# Mutating a minibinder against a Lactococcus helix-turn-helix protein

The target is a helix-turn-helix domain-containing protein from Lactococcus.

Target sequence: MKKETAQIRLKRIMEERGLRQVDILRMSEPWQKKLDIKISKNTLSQYINGISSPDNYKATLLAKTLGVSEAWILGYNVPRHDNDDSTQPIIESPIIEETVETMKELDEYRQQVVLNTAHEQRDEQEAERKANEPIPLHLDDEAIYGHIDRAAAWQGEELTEEDRDAIMIALKKHLEEKAKEESNKGK

Starting binder: SKEEEGMSPKERKEYRAKMERNRKVANITAQILLFRFEAAGPNGDISDLEFAIALLEANAPDPKKPSPVARKAKADLEKAKRARAEALQ

A model of the two together, with the target as the first chain:
């Protein structure tokens, strides 16, 4: 019936994700409030050390906290996730959950404002990722000035020629110091 | 600030304008290095992050209160150093 213990399953997740017991407790706090299911530090320690096993309520809490199925965390030979990871990661976030619940309290106009803001944040995040393409500071000066101008635009700053030159000098000084350090280490 | 003690109103205005420009230059320089470090992924040059942090801290409006950007960059630096130490042995 059960293939493993809850202890083994919890320890596996902790090792895989680099989680300590205190991290799991912290992650569980929003879920404890939402589900009205409490867990103490001592109780979680007992599960991790194999002294006791979660009941169905604690299994629900831990499953929600860790993003796994209840039956899997209890040790049954079942899929680790109730749903495909790609279909449900957003719903399992406490921040996303609270955002959704708050939006249900809003009228359609205000819901649209929140949605527009979320789109803006996504677009800004994607623009930041694209702007983060490697900057090859060994390129000629004109290419480096291009990176300077894009970074200034990102911060909403206008640059004088003196400002642009100061940034260029600082970047080149950094490269010279890096090259000197590499030469010393390569000895 | 202590640097402004004894300054005339004109001297104080010029000093503050200079500090604002220095801060702008430092923030943009740091941003370029932060972008470069993130884009390089696991192979990012830690010295880029170290220099960006130094620029942000040296030019902070309040030297006793590091900016959120500087605090995050410091956390990322420690994470990167730890990960690379583990990869080497």
């Amino acid at each position: 019936m059960k293939k493993e213990t809850a202890q083994i399953r919890l320890k596996r997740i902790m090792e895989e994700r680099g989680l300590r017991q205190v991290d799991i407790l912290r992650m569980s706090e929003p879920w404890q409030k939402k589900l009205d299911i409490k867990i103490s530090k001592n109780t979680l320690s007992q599960y991790i050390n194999g002294i006791s096993s979660p009941d169905n309520y604690k299994a629900t809490l831990l499953a929600k906290t860790l993003g796994v199925s209840e039956a899997w965390i209890l040790g049954y030979n079942v899929p680790r996730h109730d749903n495909d990871d790609s279909t449900q990661p957003i719903i399992e976030s406490p921040i996303i959950e609270e955002t959704v619940e708050t939006m249900k309290e809003l009228d359609e106009y205000r819901q649209q404002v929140v949605l527009n803001t979320a789109h803006e944040q996504r677009d800004e995040q994607e623009a930041e990722r694209k702007a983060n393409e490697p900057i090859p500071l060994h390129l000629d000066d004109e290419a480096i000035y291009g990176h300077i101008d894009r970074a200034a635009a990102w911060q909403g700053e206008e640059l004088t020629e003196e400002d642009r030159d100061a940034i260029m000098i600082a970047l080149k000084k950094h490269l010279e110091e890096k090259a000197k350090e590499e030469s010393n280490k390569g000895k | 600030s202590k640097e402004e003690e004894g300054m005339s109103p004109k001297e104080r205005k010029e000093y503050r304008a200079k500090m604002e420009r220095n801060r702008k230059v430092a923030n943009i320089t740091a941003q370029i290095l932060l972008f470069r470090f993130e884009a390089a992924g696991p192979n990012g040059d830690i010295s880029d992050l170290e220099f960006a942090i130094a620029l942000l801290e040296a030019n902070a409006p309040d030297p006793k209160k590091p900016s959120p950007v500087a605090r995050k960059a410091k956390a990322d630096l420690e994470k990167a150093k730890r990960a690379r130490a583990e990869a080497l042995q």

All structures here are predicted, and each outcome comes from comparing computed interfaces, with nothing measured.

## Helix 2 and the middle of helix 1

The first round makes S47R in binder helix 2, and the design ranks better. Serine only grazes the target's H174 and K178, whereas arginine lies against K178 and forms salt bridges with E181 and E182. Its length and positive charge appear to suit these glutamates. This design becomes the current lead.

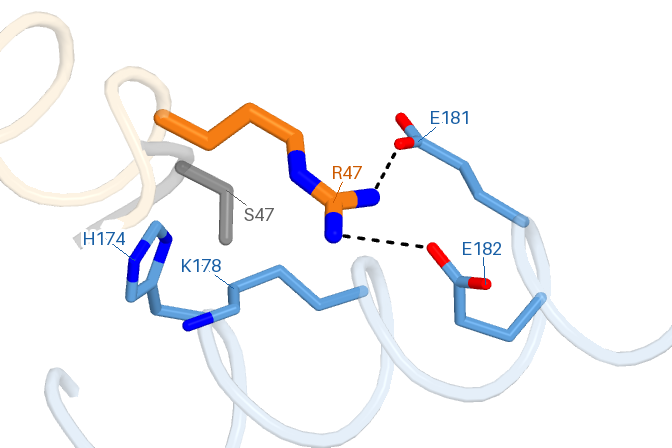
S47R near target H174, K178, E181 and E182, with the old side chain gray, the new one orange and target residues blue. The close-ups each come from a single predicted structure, whose polar contacts are dashed; the text goes by what most predictions agree on, which may be fewer bonds.

With I32Y, in helix 1, the design ranks far worse. Isoleucine sits against the target's nonpolar I148, A151 and L171, but tyrosine meets only H147. The binder shifts, and its N27 and Q31 lose hold of target Q155 and W154, respectively. The ring is probably too bulky for this site.

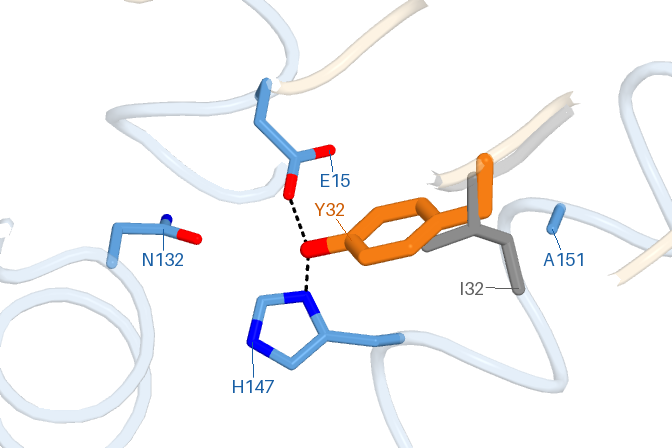
I32Y with target E15, N132, H147 and A151, the old binder overlaid on the new pose.

Round 3 pairs V25T with I32V and ranks better. Threonine keeps contact with target D163 and I167 while releasing A166; valine keeps I148 and L171 and exchanges A151 for H147. The pose changes, bringing binder L33 against target H174. Smaller side chains may let helix 1 settle more comfortably, though neither mutation can be credited alone. Both pass into the current lead.

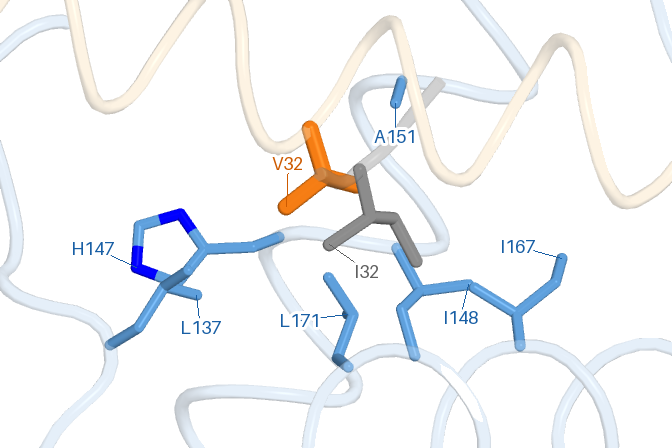
I32V among target L137, H147, I148, A151, I167 and L171.

A87F, in helix 3, leaves the ranking about the same and is not kept. Neither side chain makes lasting contact with the target. Elsewhere, binder R21 gains a salt bridge to target D163 and a hydrogen bond to the E162 backbone, without evident benefit.

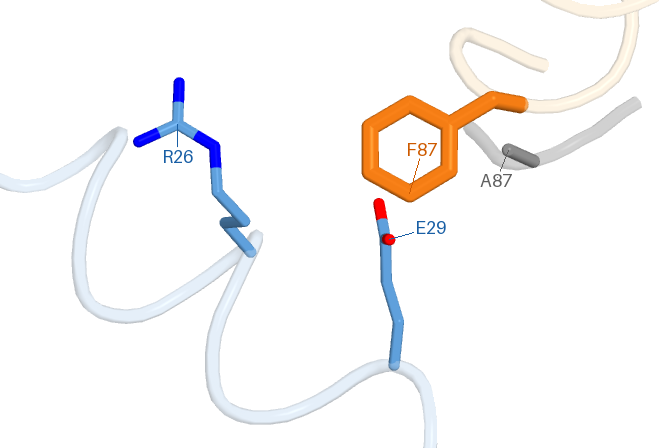
A87F with target R26 and E29, the old binder overlaid on the new pose.

## Around target H174 and K178

Combining D48L and F51L in helix 2 gives a design that ranks far worse. In the current lead, D48 hydrogen-bonds to target H174 and pairs with the charge of K178, while F51 rests on H174. The mutant cannot be placed reliably, so its contacts are unknown. Leucine could supply neither of the aspartate's polar bonds, which is one plausible cause.

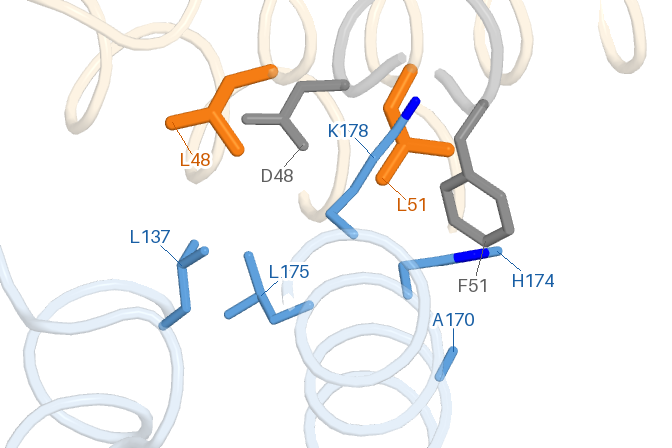
F51L and D48L with target L137, A170, H174, L175 and K178.

F51P alone also ranks far worse. Proline still touches target H174, as phenylalanine does, so the contacts explain little. Lacking a backbone amide hydrogen, it may disturb helix 2.

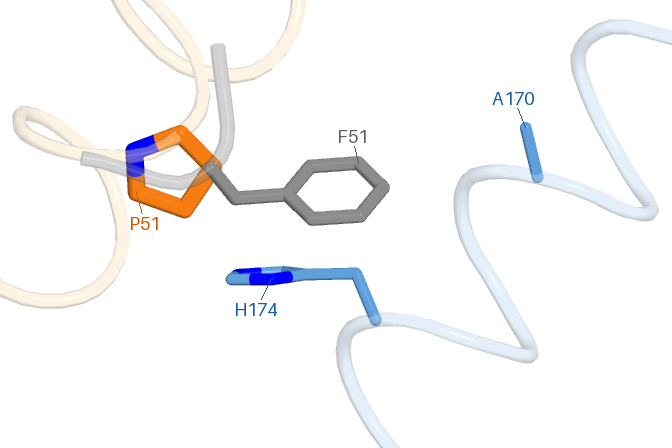
F51P beside target A170 and H174.

The helix 1 mutations L33M and R36K together make no appreciable difference to the ranking, and neither is retained. Methionine reproduces leucine's contacts with target L171 and H174. Lysine adds contact with L137 but, like arginine, holds a positive charge close to target K178. The chemistry changes little.

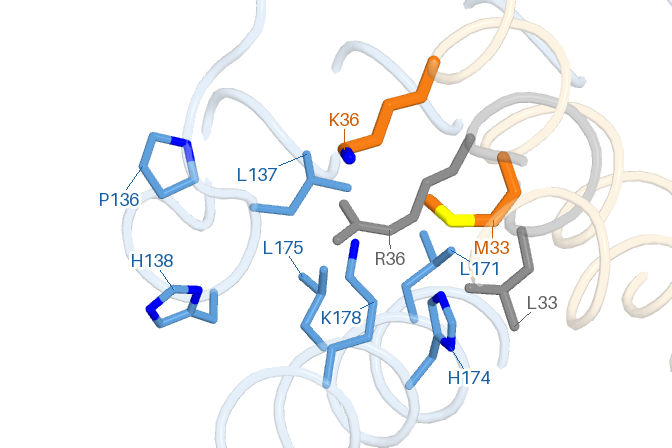
R36K and L33M with target P136, L137, H138, L171, H174, L175 and K178.

In round 8, R36Y with D48Y ranks far worse. Y36 removes the like charge near target K178 and nestles against L137, H147 and L175. Y48 lies on H174, L175 and K178 but forfeits the aspartate's hydrogen bond and salt bridge. The added packing may not make up for these bonds, although this round cannot separate the mutations.

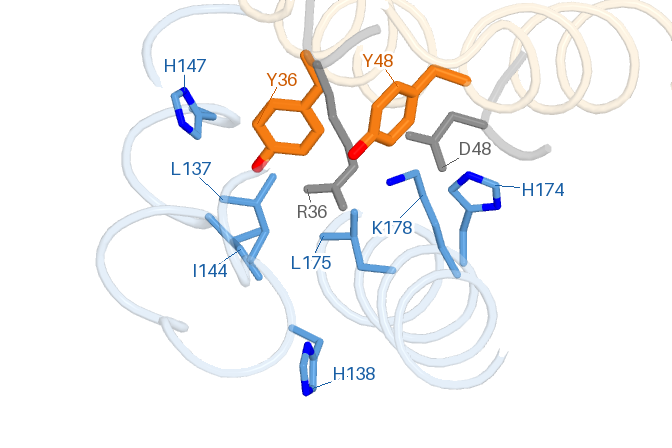
R36Y and D48Y with target L137, H138, I144, H147, H174, L175 and K178.

The reversion R47S ranks worse. The salt bridges to target E181 and E182 disappear, and serine again only brushes H174 and K178. Arginine's advantage thus persists after the changes to helix 1.

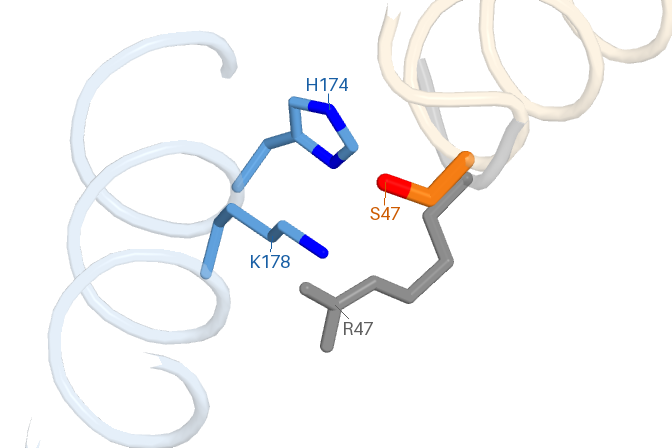
R47S with target H174 and K178, the old binder overlaid on the new pose.

## Along helix 1 and its neighbors

Making T29I, L33A and F35M together yields a design that ranks far worse. I29 extends threonine's contact with target L171 to I167 and A170. However, A33 no longer reaches L171 or H174, and M35 leaves A151 and W154 for H147. The binder moves, and its K24 loses its bonds to target E158 and D163. Trimming the helix's hydrophobic face may be responsible, but no mutation is isolated.

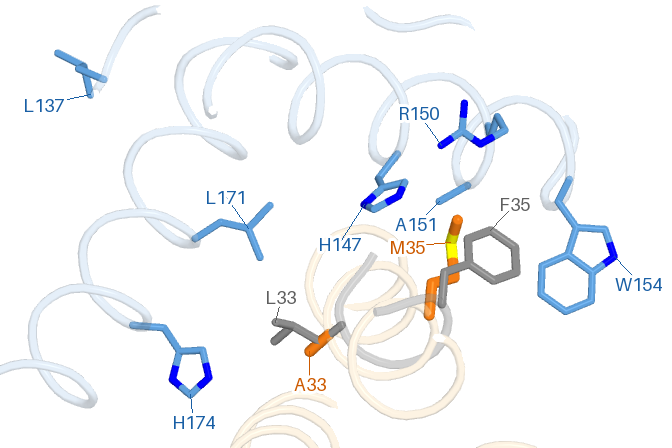
F35M and L33A with target L137, H147, R150, A151, W154, L171 and H174.

K24Y with A87K likewise ranks far worse. Tyrosine preserves lysine's contact with target E157 and its hydrogen bond to the E158 backbone, adding a hydrogen bond to E157 and contact with L159. It cannot preserve the salt bridge to D163. Since position 87 stays clear of the target, losing a positive charge in this acidic stretch is the likelier cause.

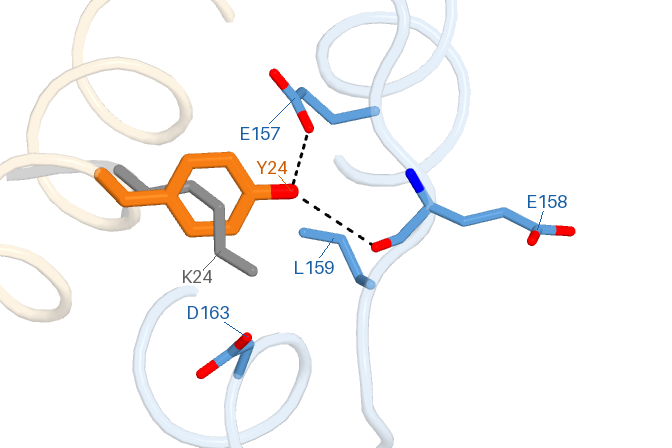
K24Y beside target E157, E158, L159 and D163.

Round 12 introduces R36N, D48P and K79M, and ranks worse. Asparagine removes the like charge near target K178, touches I135 and hydrogen-bonds to its backbone. Proline touches H174 but gives up the aspartate's bonds to H174 and K178, and may strain helix 2. Position 79 has no persistent target contact either way. Again a setback accompanies the loss of D48, without proving it the cause.

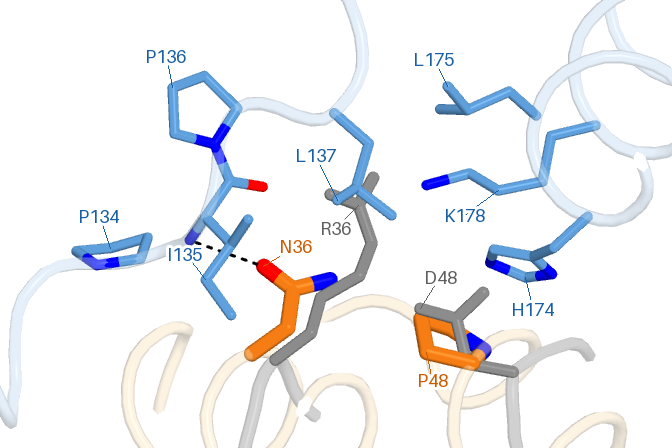
R36N and D48P with target P134, I135, P136, L137, H174, L175 and K178.

The combination of K24L, V32I and F51L ranks far worse. L24 lies on target E157 and L159 without lysine's bonds to E158 and D163. I32 trades H147 for A151, while binder I28 and Q31 lose contact with A151; L51 stays on H174. The missing charge at 24, the extra bulk at 32 or both could account for the drop.

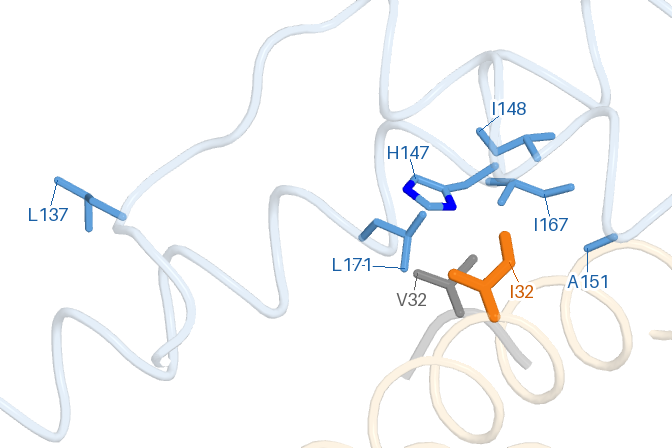
V32I among target L137, H147, I148, A151, I167 and L171.

## Helix 2, the preceding loop and helix 1

On its own, R47Y ranks worse. Tyrosine rests on target K178 as arginine does, but forms no salt bridges with E181 and E182. Taken with the serine result, this suggests that charge matters here more than size alone.

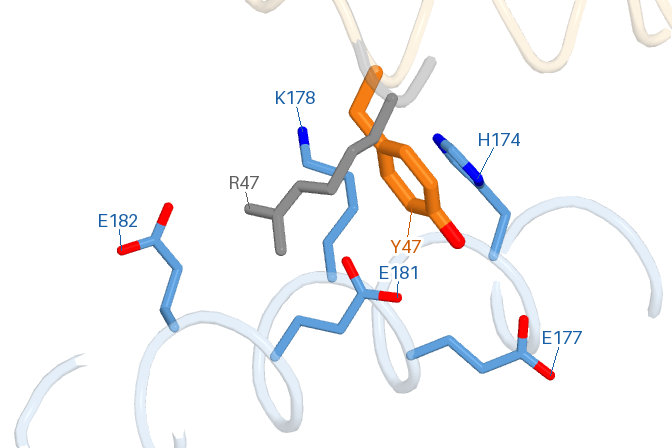
R47Y with target H174, E177, K178, E181 and E182.

With R36Y, F51L and A80V, the design ranks better, and all three enter the current lead. Tyrosine replaces the positive charge near target K178 with a ring that fits against L137, H147 and L175 and hydrogen-bonds to H147. The pose shifts, L51 maintains contact with H174, and position 80 in helix 3 remains off the interface. Y36 is the most plausible contributor, though it is not tested alone. R36Y and F51L each appeared in a poorly ranked design that also replaced D48, which strengthens the case for keeping that aspartate.

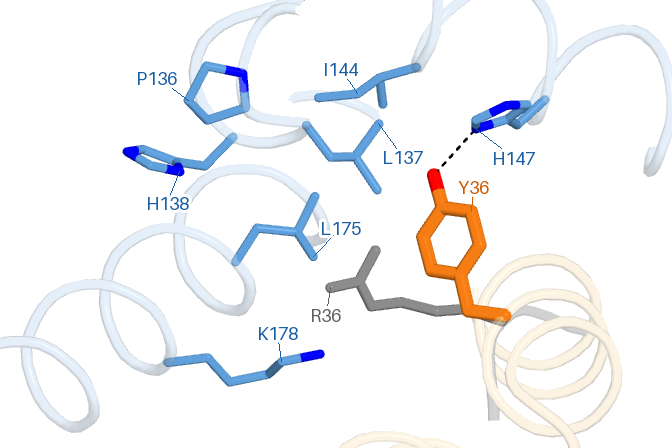
R36Y with target P136, L137, H138, I144, H147, L175 and K178.

Adding V32F, L33M and N43G produces a design that ranks far worse. F32 keeps target H147 and L171 but exchanges I148 for I144. The binder is displaced, and its Y36 and N27 lose their hydrogen bonds to target H147 and Q155, respectively. M33 matches leucine's contacts, and loop position 43 has no stable ones. As with tyrosine, a ring at 32 seems to crowd the site.

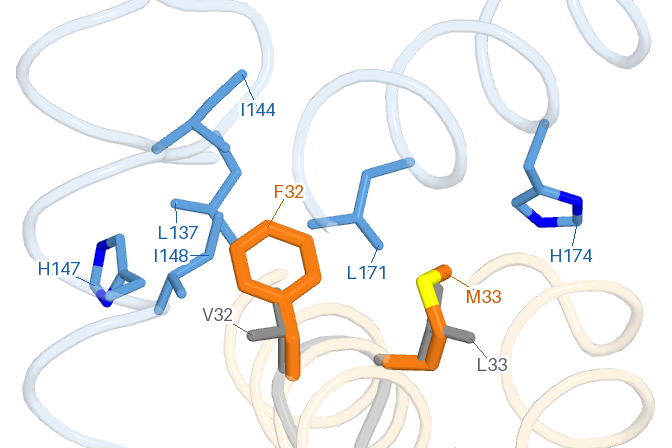
V32F and L33M with target L137, I144, H147, I148, L171 and H174, the old binder overlaid on the new pose.

R21S, P42R and N43Y together rank worse. In helix 1, serine hydrogen-bonds to target D163, which arginine had lain against. Loop positions 42 and 43 form no lasting target contacts before or after. The contacts offer no clear explanation.

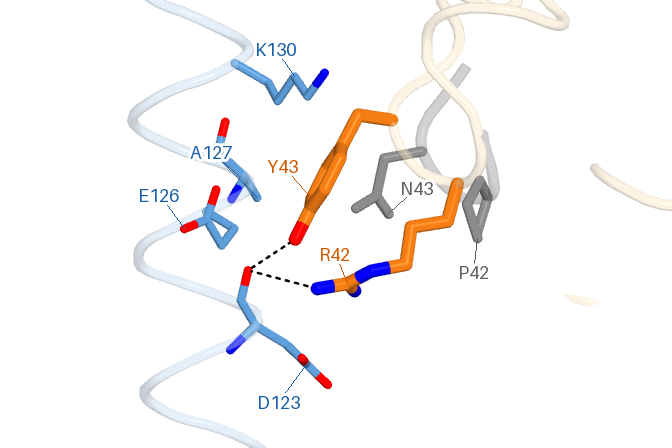
P42R and N43Y with target D123, E126, A127 and K130, the old binder overlaid on the new pose.

## What the target favors

The best design overall is that of round 15, carrying V25T, I32V, R36Y, S47R, F51L and A80V. It ranks far better than the starting binder, and its interface is predicted with confidence.

Final binder: SKEEEGMSPKERKEYRAKMERNRKTANITAQVLLFYFEAAGPNGDIRDLELAIALLEANAPDPKKPSPVARKAKADLEKVKRARAEALQ

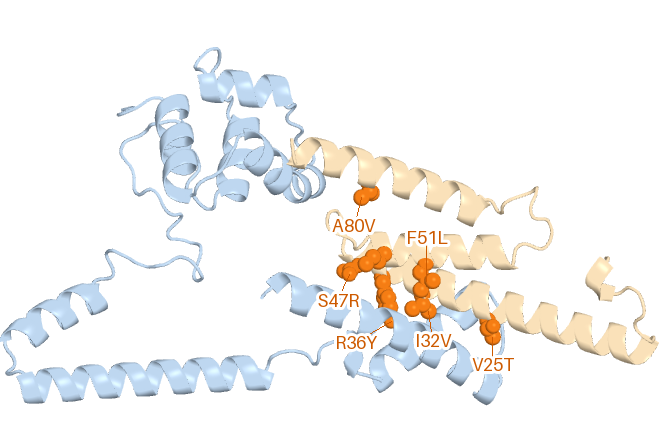
The final complex, with the target pale blue, the binder pale orange and side chains that differ from the start as orange spheres.

The predictions favor a largely nonpolar face on binder helix 1, with I28, V32, L33 and F35 covering target I148, A151, W154, I167 and L171, supported by T25, T29 and Q31. Position 32 appears to need a compact side chain such as valine. Position 36 accommodates tyrosine against target L137, H147 and L175, and leucine suffices at 51 against H174.

Around this core, the predictions favor complementary charges: binder K24 by target D163 and the E158 backbone, R47 by E181 and E182, and D48 by H174 and K178. The evidence is most direct for R47, since K24 and D48 are only changed alongside other positions. The changes to avoid are aromatic rings at 32, proline at 51, loss of these charges and, less certainly, trimming both L33 and F35. The helix 3 positions tested make no lasting target contact and show no benefit of their own.